# Residue replacements in a minibinder against TnpV

The binder covered two parts of the bacterial protein TnpV: the loops and short strands near its N-terminus, and a helical surface where hydrophobic side chains lay among charged ones. The binder was an 85-residue minibinder with three helices. Every structure and outcome here was computed, and none came from an assay.

Target sequence: METLAISYHEGEDGMLYPDIKAAEQTETGTLGKFGIMAREYLEENYPQRYRSLVRFGNLYPKLKEVEEEANRMLDSLMEKYLEKHRPENPNSTMEMFRIRKQGMMEAEEIIRHDLINQFH

Starting binder: SDKEIKKAKKAVVKAFQELVKAAKEAKDGDDEAIIEKLKIFMQALFNLIEALDDAGDMQLAMAYLDLFEKAYNSYEFLERRRRAQ

Predicted structure:
Amino acid sequence: METLAISYHEGEDGMLYPDIKAAEQTETGTLGKFGIMAREYLEENYPQRYRSLVRFGNLYPKLKEVEEEANRMLDSLMEKYLEKHRPENPNSTMEMFRIRKQGMMEAEEIIRHDLINQFH
Amino acid sequence: SDKEIKKAKKAVVKAFQELVKAAKEAKDGDDEAIIEKLKIFMQALFNLIEALDDAGDMQLAMAYLDLFEKAYNSYEFLERRRRAQ
Repeated sequence: METLAISYHEGEDGMLYPDIKAAEQTETGTLGKFGIMAREYLEENYPQRYRSLVRFGNLYPKLKEVEEEANRMLDSLMEKYLEKHRPENPNSTMEMFRIRKQGMMEAEEIIRHDLINQFH
Repeated sequence: SDKEIKKAKKAVVKAFQELVKAAKEAKDGDDEAIIEKLKIFMQALFNLIEALDDAGDMQLAMAYLDLFEKAYNSYEFLERRRRAQ
């Protein structure tokens, strides 16, 4: 029974590395979480626009522009959130984790509504 | 900085080796060593998350925050099981 529930792989050095999913590789570069969200939104809601961007090779540059703006928004939203939500015990890693997790969830919702869902 | 991130990544990998080793060597019903290594692993992860955030790599920091949550869920499950004994 696996109480850890953490998948991992062995590196070339023989060490075990926990798996993380930070980005998707495409033929022309990488796409992070917000770039993937923008791709999914465009594909579902504007499929002709999506197919045109794919056909003419413009999908990745468009998605990357949105992703870069999303990351700027994330940085700004998190800075404001952390200034407002200070831990009672700054030595409590768990309190700080909960604050960051909540802030990131709220920032992602704002980014989805204000940026991703306005993209087309 | 890149130097701080590299150092924090090394600490995460080291703590993960010790965690996996403890999980493999644990006897039935003896979760103490695993719980101890999980605490160390979670602290190392949080240090890396902070270093990535400070360097502006929020995307990678988010990925490690998700990993931290998985580790925390394991820790909570084992702690509850230990206390029930």

A script chose the replacements. Each mutant was built on, and compared with, the best design up to that point, called the working design.

## 1. L38→Y/Q59→R

With L38→Y/Q59→R in the binder, affinity was predicted to fall sharply. In helix 2, L38 had rested against target L4, while Q59 in helix 3 had hydrogen-bonded to the backbone of target A22. The mutant could not be placed reliably, so its contacts were unknown. Tyrosine may have been too bulky beside target L4, but neither replacement was tested alone.

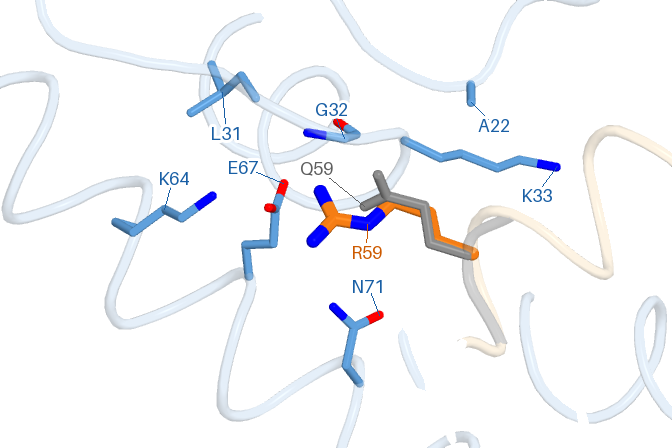
Q59→R laid onto the earlier design's pose near target A22, K33 and N71, with the old side chain gray, the new one orange and target residues blue. In every panel, a dashed line is a polar contact in that particular model; some don't hold up in repeat predictions, and the text doesn't count them.

## 2. F16→Y/L60→N/L67→V

Under F16→Y/L60→N/L67→V, predicted affinity went far down. Binder F16, in helix 1, had nestled among target I6, Y8, L16, Y17 and P18. From helix 3, L67 had met target I6, P18 and I20, whereas L60 was peripheral. No trustworthy pose emerged. An added hydroxyl and a shorter side chain could each have spoiled the fit to this hydrophobic patch.

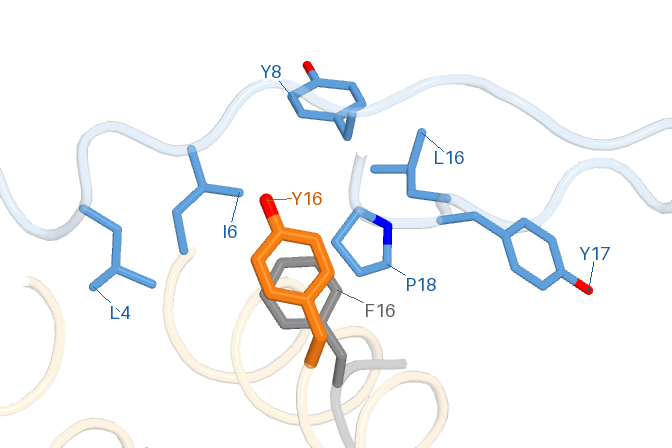
F16→Y beside target I6, Y8, L16, Y17 and P18.

## 3. A71→P/L78→M

Judged against the working design, the A71→P/L78→M mutant's modelled hold was much looser. In helix 3, P71 made fuller contact with target I6 than alanine had, and M78 only grazed target T3, which leucine had leaned on. Helix 1 lost contacts with target Y8, M15 and L16, though others appeared elsewhere. Proline lacks the amide hydrogen a helix needs and may have distorted helix 3.

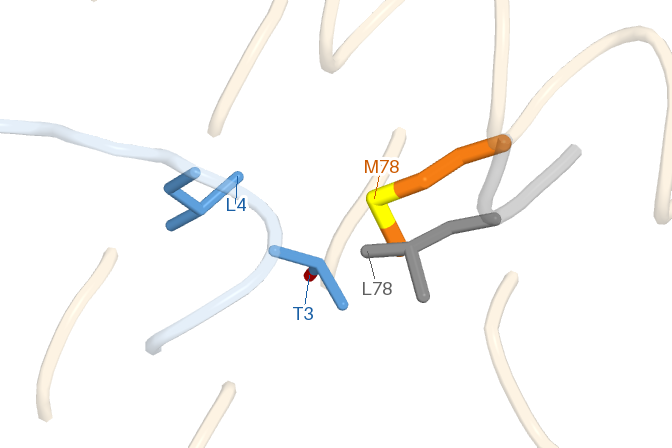
L78→M beside target T3 and L4.

## 4. L67→A/Y72→R

When L67→A/Y72→R was applied, binding was predicted to weaken greatly. Alanine removed most of the side chain facing target I6, P18 and I20. Arginine displaced a helix 3 tyrosine that had lain against target M94 and hydrogen-bonded to target R98. The pose was too uncertain to read, but lost packing and charge repulsion were both plausible.

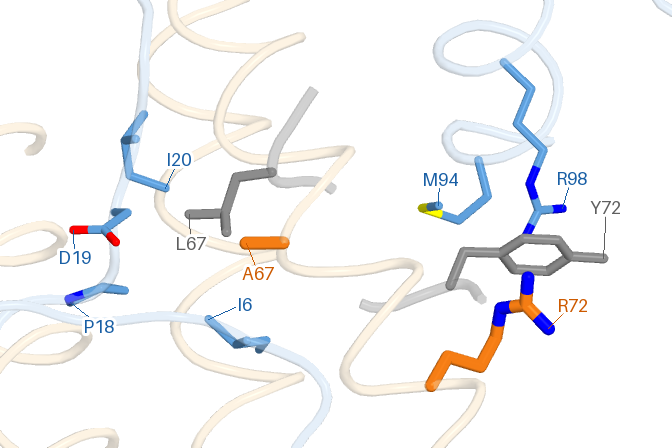
L67→A and Y72→R with target I6, P18, I20, M94 and R98.

## 5. F16→R/F77→M

The binder carrying F16→R/F77→M underperformed the working design in predicted binding. R16 formed a salt bridge with target E10 but kept only target L16 from the ring's former neighbours. In helix 3, M77 lost a marginal contact with target T3. The pose shifted, and binder Q17 lost its backbone hydrogen bond to target L16. The salt bridge apparently could not make up for the aromatic packing.

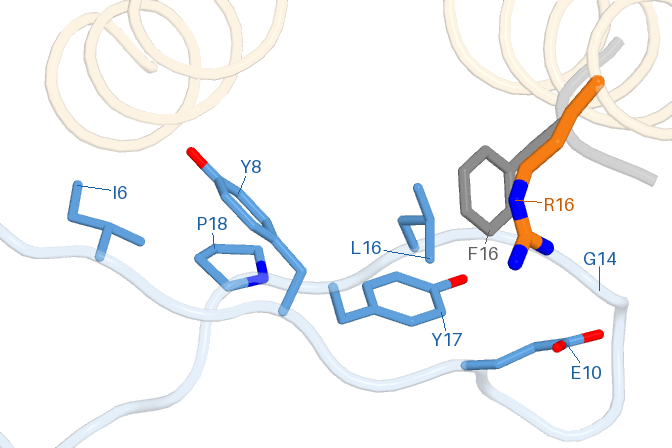
F16→R among target Y8, E10, L16, Y17 and P18.

## 6. Q43→D/S74→N

For predicted binding, Q43→D/S74→N was beneficial. D43, in helix 2, preserved glutamine's hydrogen bond to target T93. In helix 3, serine had bonded to the backbone of target T3 and L4, while N74 bonded to that of T3 and A5 and lay against L4 and A5. An amide suits exposed backbone, though the gain could not be assigned to either replacement. Both entered the working design.

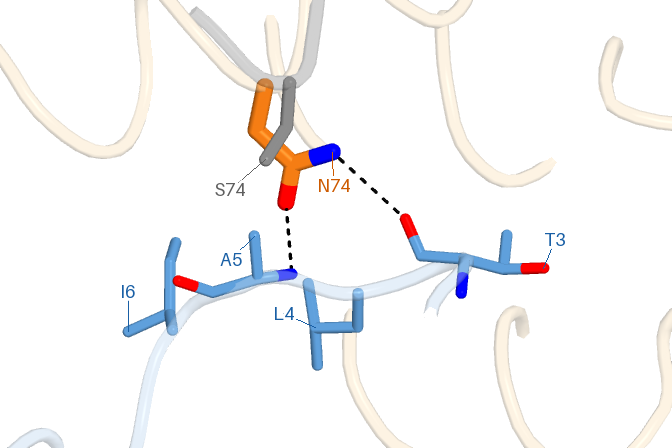
S74→N alongside target T3, L4, A5 and I6.

## 7. Q17→N/F46→M

Once the binder carried Q17→N/F46→M, its computed affinity rose. N17, in helix 1, kept glutamine's contacts with target M15 and L16, including the backbone hydrogen bond. In helix 2, M46 still met target T93 and M96 but exchanged R100 for F97, while binder I49 reached target R100. Flexible methionine may have fitted this surface better than a rigid ring. Both replacements were kept.

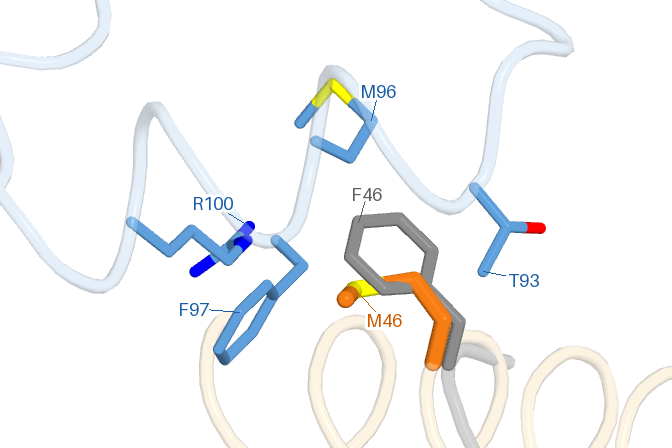
F46→M facing target T93, M96, F97 and R100.

## 8. M62→V/L65→R/Y72→R

Under M62→V/L65→R/Y72→R, all in helix 3, predicted affinity dropped steeply. Binder M62 had reached target K33, L74 and M104, L65 had met target F97, R100, K101 and M104, and Y72 had covered target M94 and F97. No dependable pose was found. Valine probably lacked the reach, and the arginines brought positive charge toward an already basic helix.

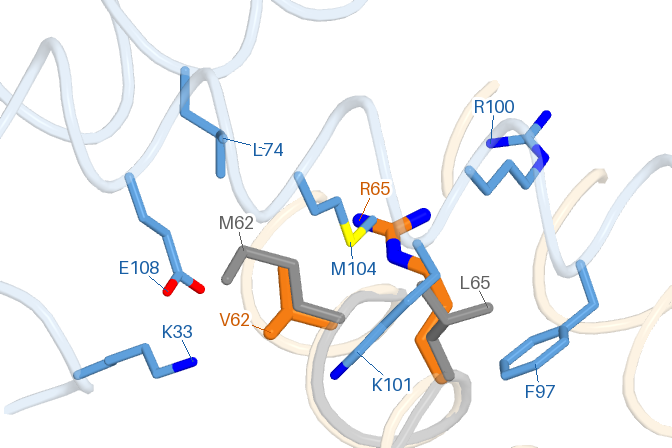
M62→V and L65→R laid onto the earlier design's pose near target L74, F97, R100, K101 and M104.

## 9. D53→E/Q59→R

Against the working design, the D53→E/Q59→R mutant's predicted hold was neither firmer nor looser. E53, in helix 2, kept the salt bridge to target R100 and also reached target L82. R59 traded a hydrogen bond to target N71 for packing there and a salt bridge with target E68. Gains and losses may have cancelled, and neither replacement was adopted here. Arginine's tolerance at 59 cast suspicion on L38→Y in mutant 1, although the backgrounds differed.

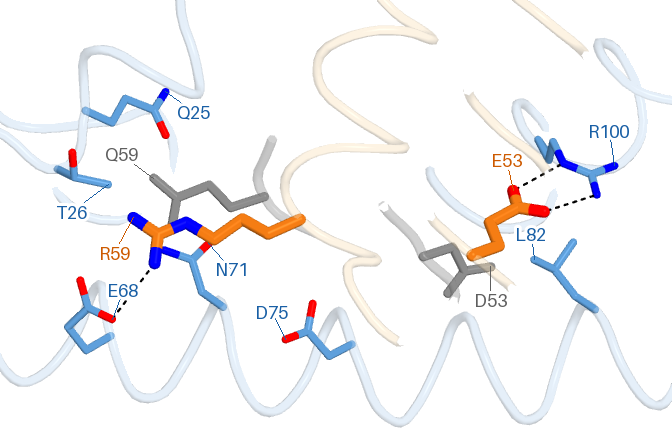
Q59→R and D53→E with target E68, N71, L82 and R100.

## 10. N17→H/L60→E

When N17→H/L60→E was applied, modelled binding weakened. H17 made the same contacts with target M15 and L16 as asparagine, hydrogen bond included. E60 lost leucine's faint contact with target I20 and A22. These small differences did not readily explain the decline.

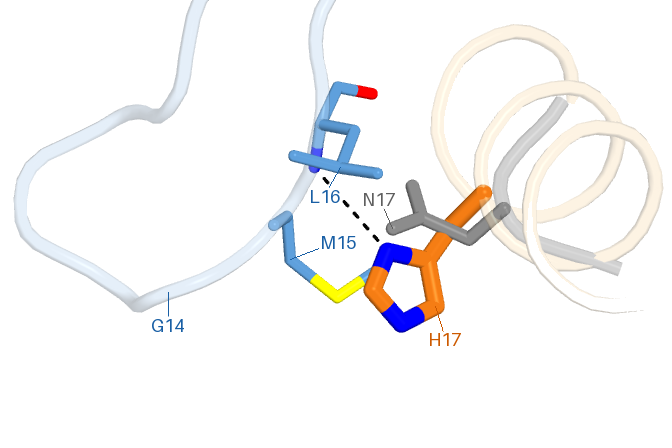
N17→H beside target G14, M15 and L16.

## 11. M46→R/E50→R

The binder with M46→R/E50→R fell far short of the working design in predicted binding. R46 hydrogen-bonded to target T93 but gave up the packing against T93, M96 and F97, and binder D43 lost its own bond to that threonine. R50 made no lasting contact, where glutamate had skimmed target M96 and R100. Lost hydrophobic contact and added positive charge near target R100 probably both contributed.

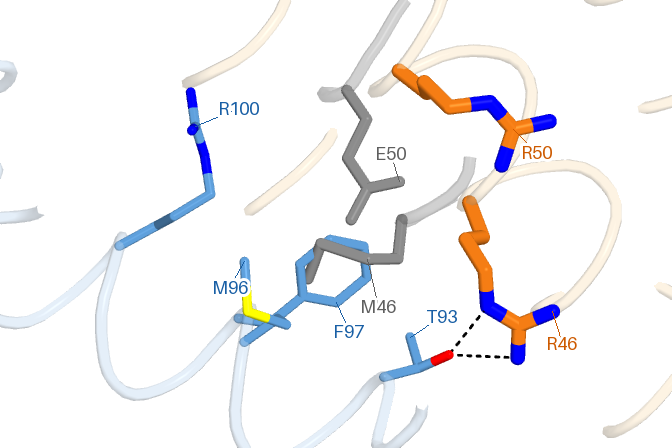
M46→R and E50→R near target T93, M96, F97 and R100.

## 12. E50→T/D53→E/M62→F

For computed binding, E50→T/D53→E/M62→F was favorable. T50 stayed marginal, and E53 again reached target L82 while pairing with R100. F62 retained target L74 and M104, left K33, and added D75 and M78. Nearby, binder M58 gained target D75 and E79, and Q59 moved its hydrogen bond from target N71 to D75. The ring may have filled the space between target helices better, though no mutant isolated it. All three replacements were carried forward.

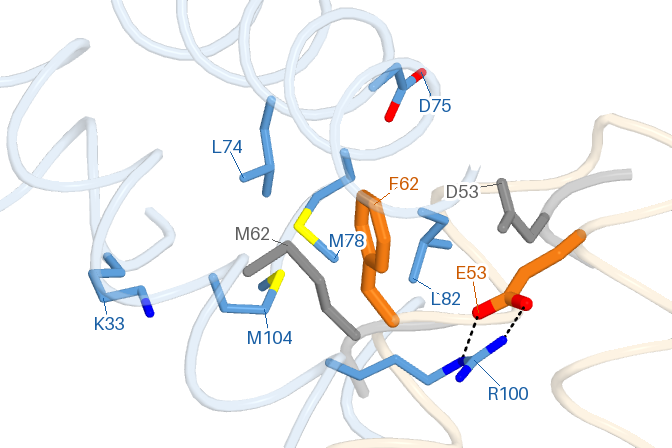
M62→F and D53→E among target L74, D75, M78, L82, R100 and M104.

## 13. Q59→L/L65→D

With Q59→L/L65→D in the binder, affinity was expected to fall a long way. L59 lost glutamine's contacts with target N71 and D75, including the hydrogen bond. D65 formed a salt bridge with target R100 and touched M104, but left F97. Each replacement seemed mismatched: leucine faced polar residues, and aspartate sat beside an aromatic ring.

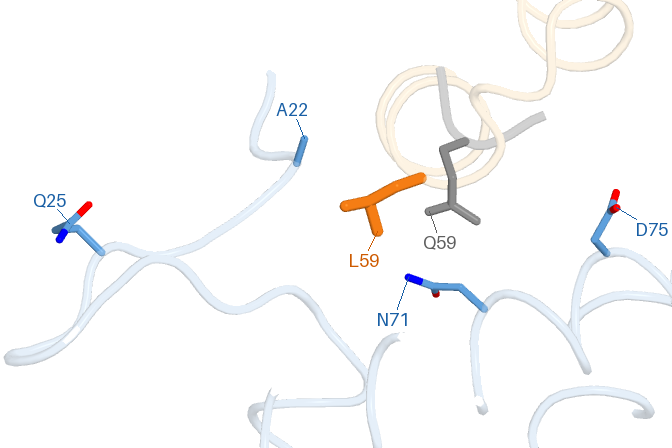
Q59→L near target A22, Q25, N71 and D75.

## 14. V13→Y/E53→K

Under V13→Y/E53→K, predicted affinity went down sharply. Binder V13, in helix 1, had fitted against target M15 and Y17, and E53 had paired with target R100. The mutant's placement was unreliable. Tyrosine may have crowded the target strand, and lysine would have turned an attraction into a repulsion.

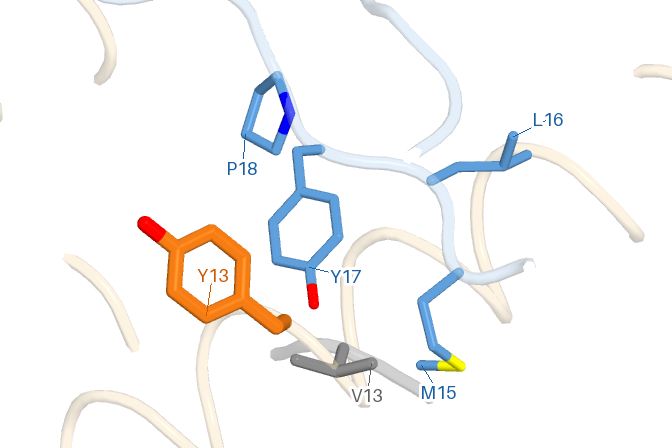
V13→Y beside target M15, L16, Y17 and P18.

## 15. T50→K/F62→D/L65→D

Compared with the working design, the T50→K/F62→D/L65→D mutant had a far looser modelled hold. K50 only brushed target M96. D62 formed a salt bridge with target K33 and kept M104, but abandoned L74, D75 and M78. D65 paired with target R100, this time staying against F97. The new salt bridges apparently did not repay the cost of putting carboxylates in place of hydrophobic side chains.

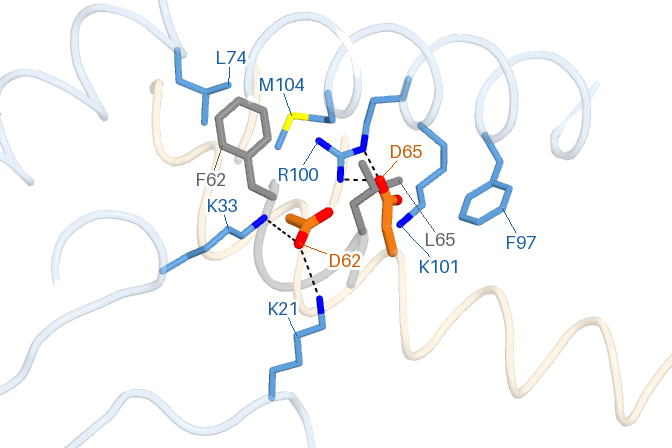
F62→D and L65→D among target K33, L74, F97, R100 and M104.

## 16. D43→N/Y64→S/F68→K

When D43→N/Y64→S/F68→K was applied, predicted binding weakened severely. Binder D43 had hydrogen-bonded to target T93. In helix 3, Y64 had covered target I20, and F68 had lain against target T93, M94 and F97. No credible pose remained. Removing the rings seemed a likelier cause than the mild change at 43, where glutamine had also made the hydrogen bond.

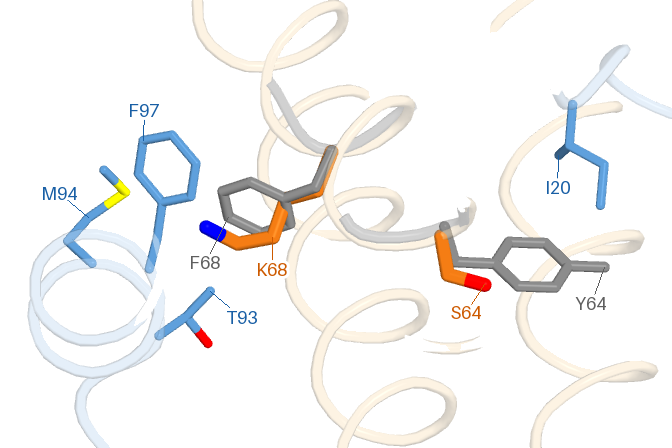
F68→K and Y64→S laid onto the earlier design's pose near target I20, T93, M94 and F97.

## 17. T50→V/N74→A

The binder carrying T50→V/N74→A roughly matched the working design in predicted binding. V50, like threonine, only skimmed target M96 and R100. A74 lost the hydrogen bond that N74 by then made to the backbone of target L4, while binder L78 gained contact with target T3. That bond therefore appeared dispensable in this background. Neither replacement was kept.

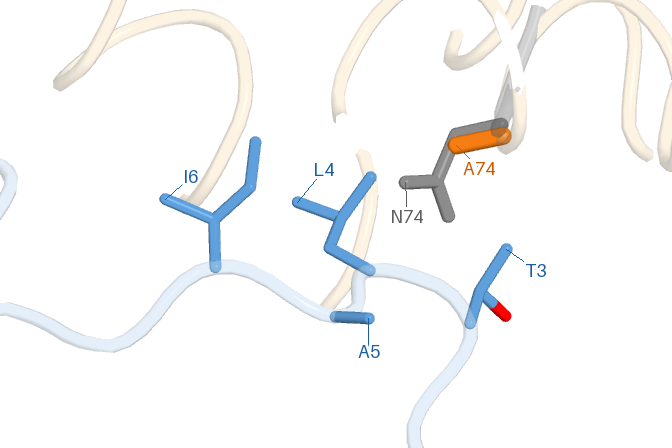
N74→A alongside target T3, L4, A5 and I6.

## The final design and what the target favored

The best design overall was mutant 12, which carried Q17→N/Q43→D/F46→M/E50→T/D53→E/M62→F/S74→N relative to the start. It was predicted to bind far better than the starting binder, and its interface was modelled with confidence.

Final binder: SDKEIKKAKKAVVKAFNELVKAAKEAKDGDDEAIIEKLKIFMDALMNLITALEDAGDMQLAFAYLDLFEKAYNNYEFLERRRRAQ

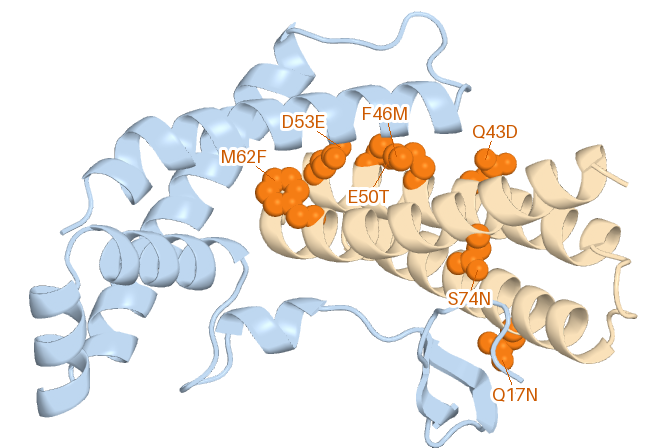
The whole final complex, with the target pale blue, the binder pale orange and side chains that differ from the start as orange spheres.

The predictions favored hydrophobic coverage of both target regions, although every mutant combined replacements, so preferences at single positions were inferences. On the N-terminal side, binder F16 filled the patch formed by target I6, Y8, L16, Y17 and P18, supported by V13, V20, Y64 and L67. On the helical side, binder M46, L65, F68 and Y72 surrounded target F97, and binder F62 lay against target L74, M78 and M104.

Polar side chains were favored where they had a partner: an acid at binder 53 for target R100, a hydrogen-bonding group at 43 for target T93, an amide at 17 for the target L16 backbone, and glutamine, or possibly arginine, at 59. Binder 74 tolerated alanine, and 50 accepted threonine or valine.

The predictions argued against charge at binder 16, 46, 62, 65, 68 and 72, even where a salt bridge formed. They also disfavored shorter side chains at 62, 64 and 67, tyrosine at 13, 16 and 38, proline within helix 3, and added positive charge near target R100.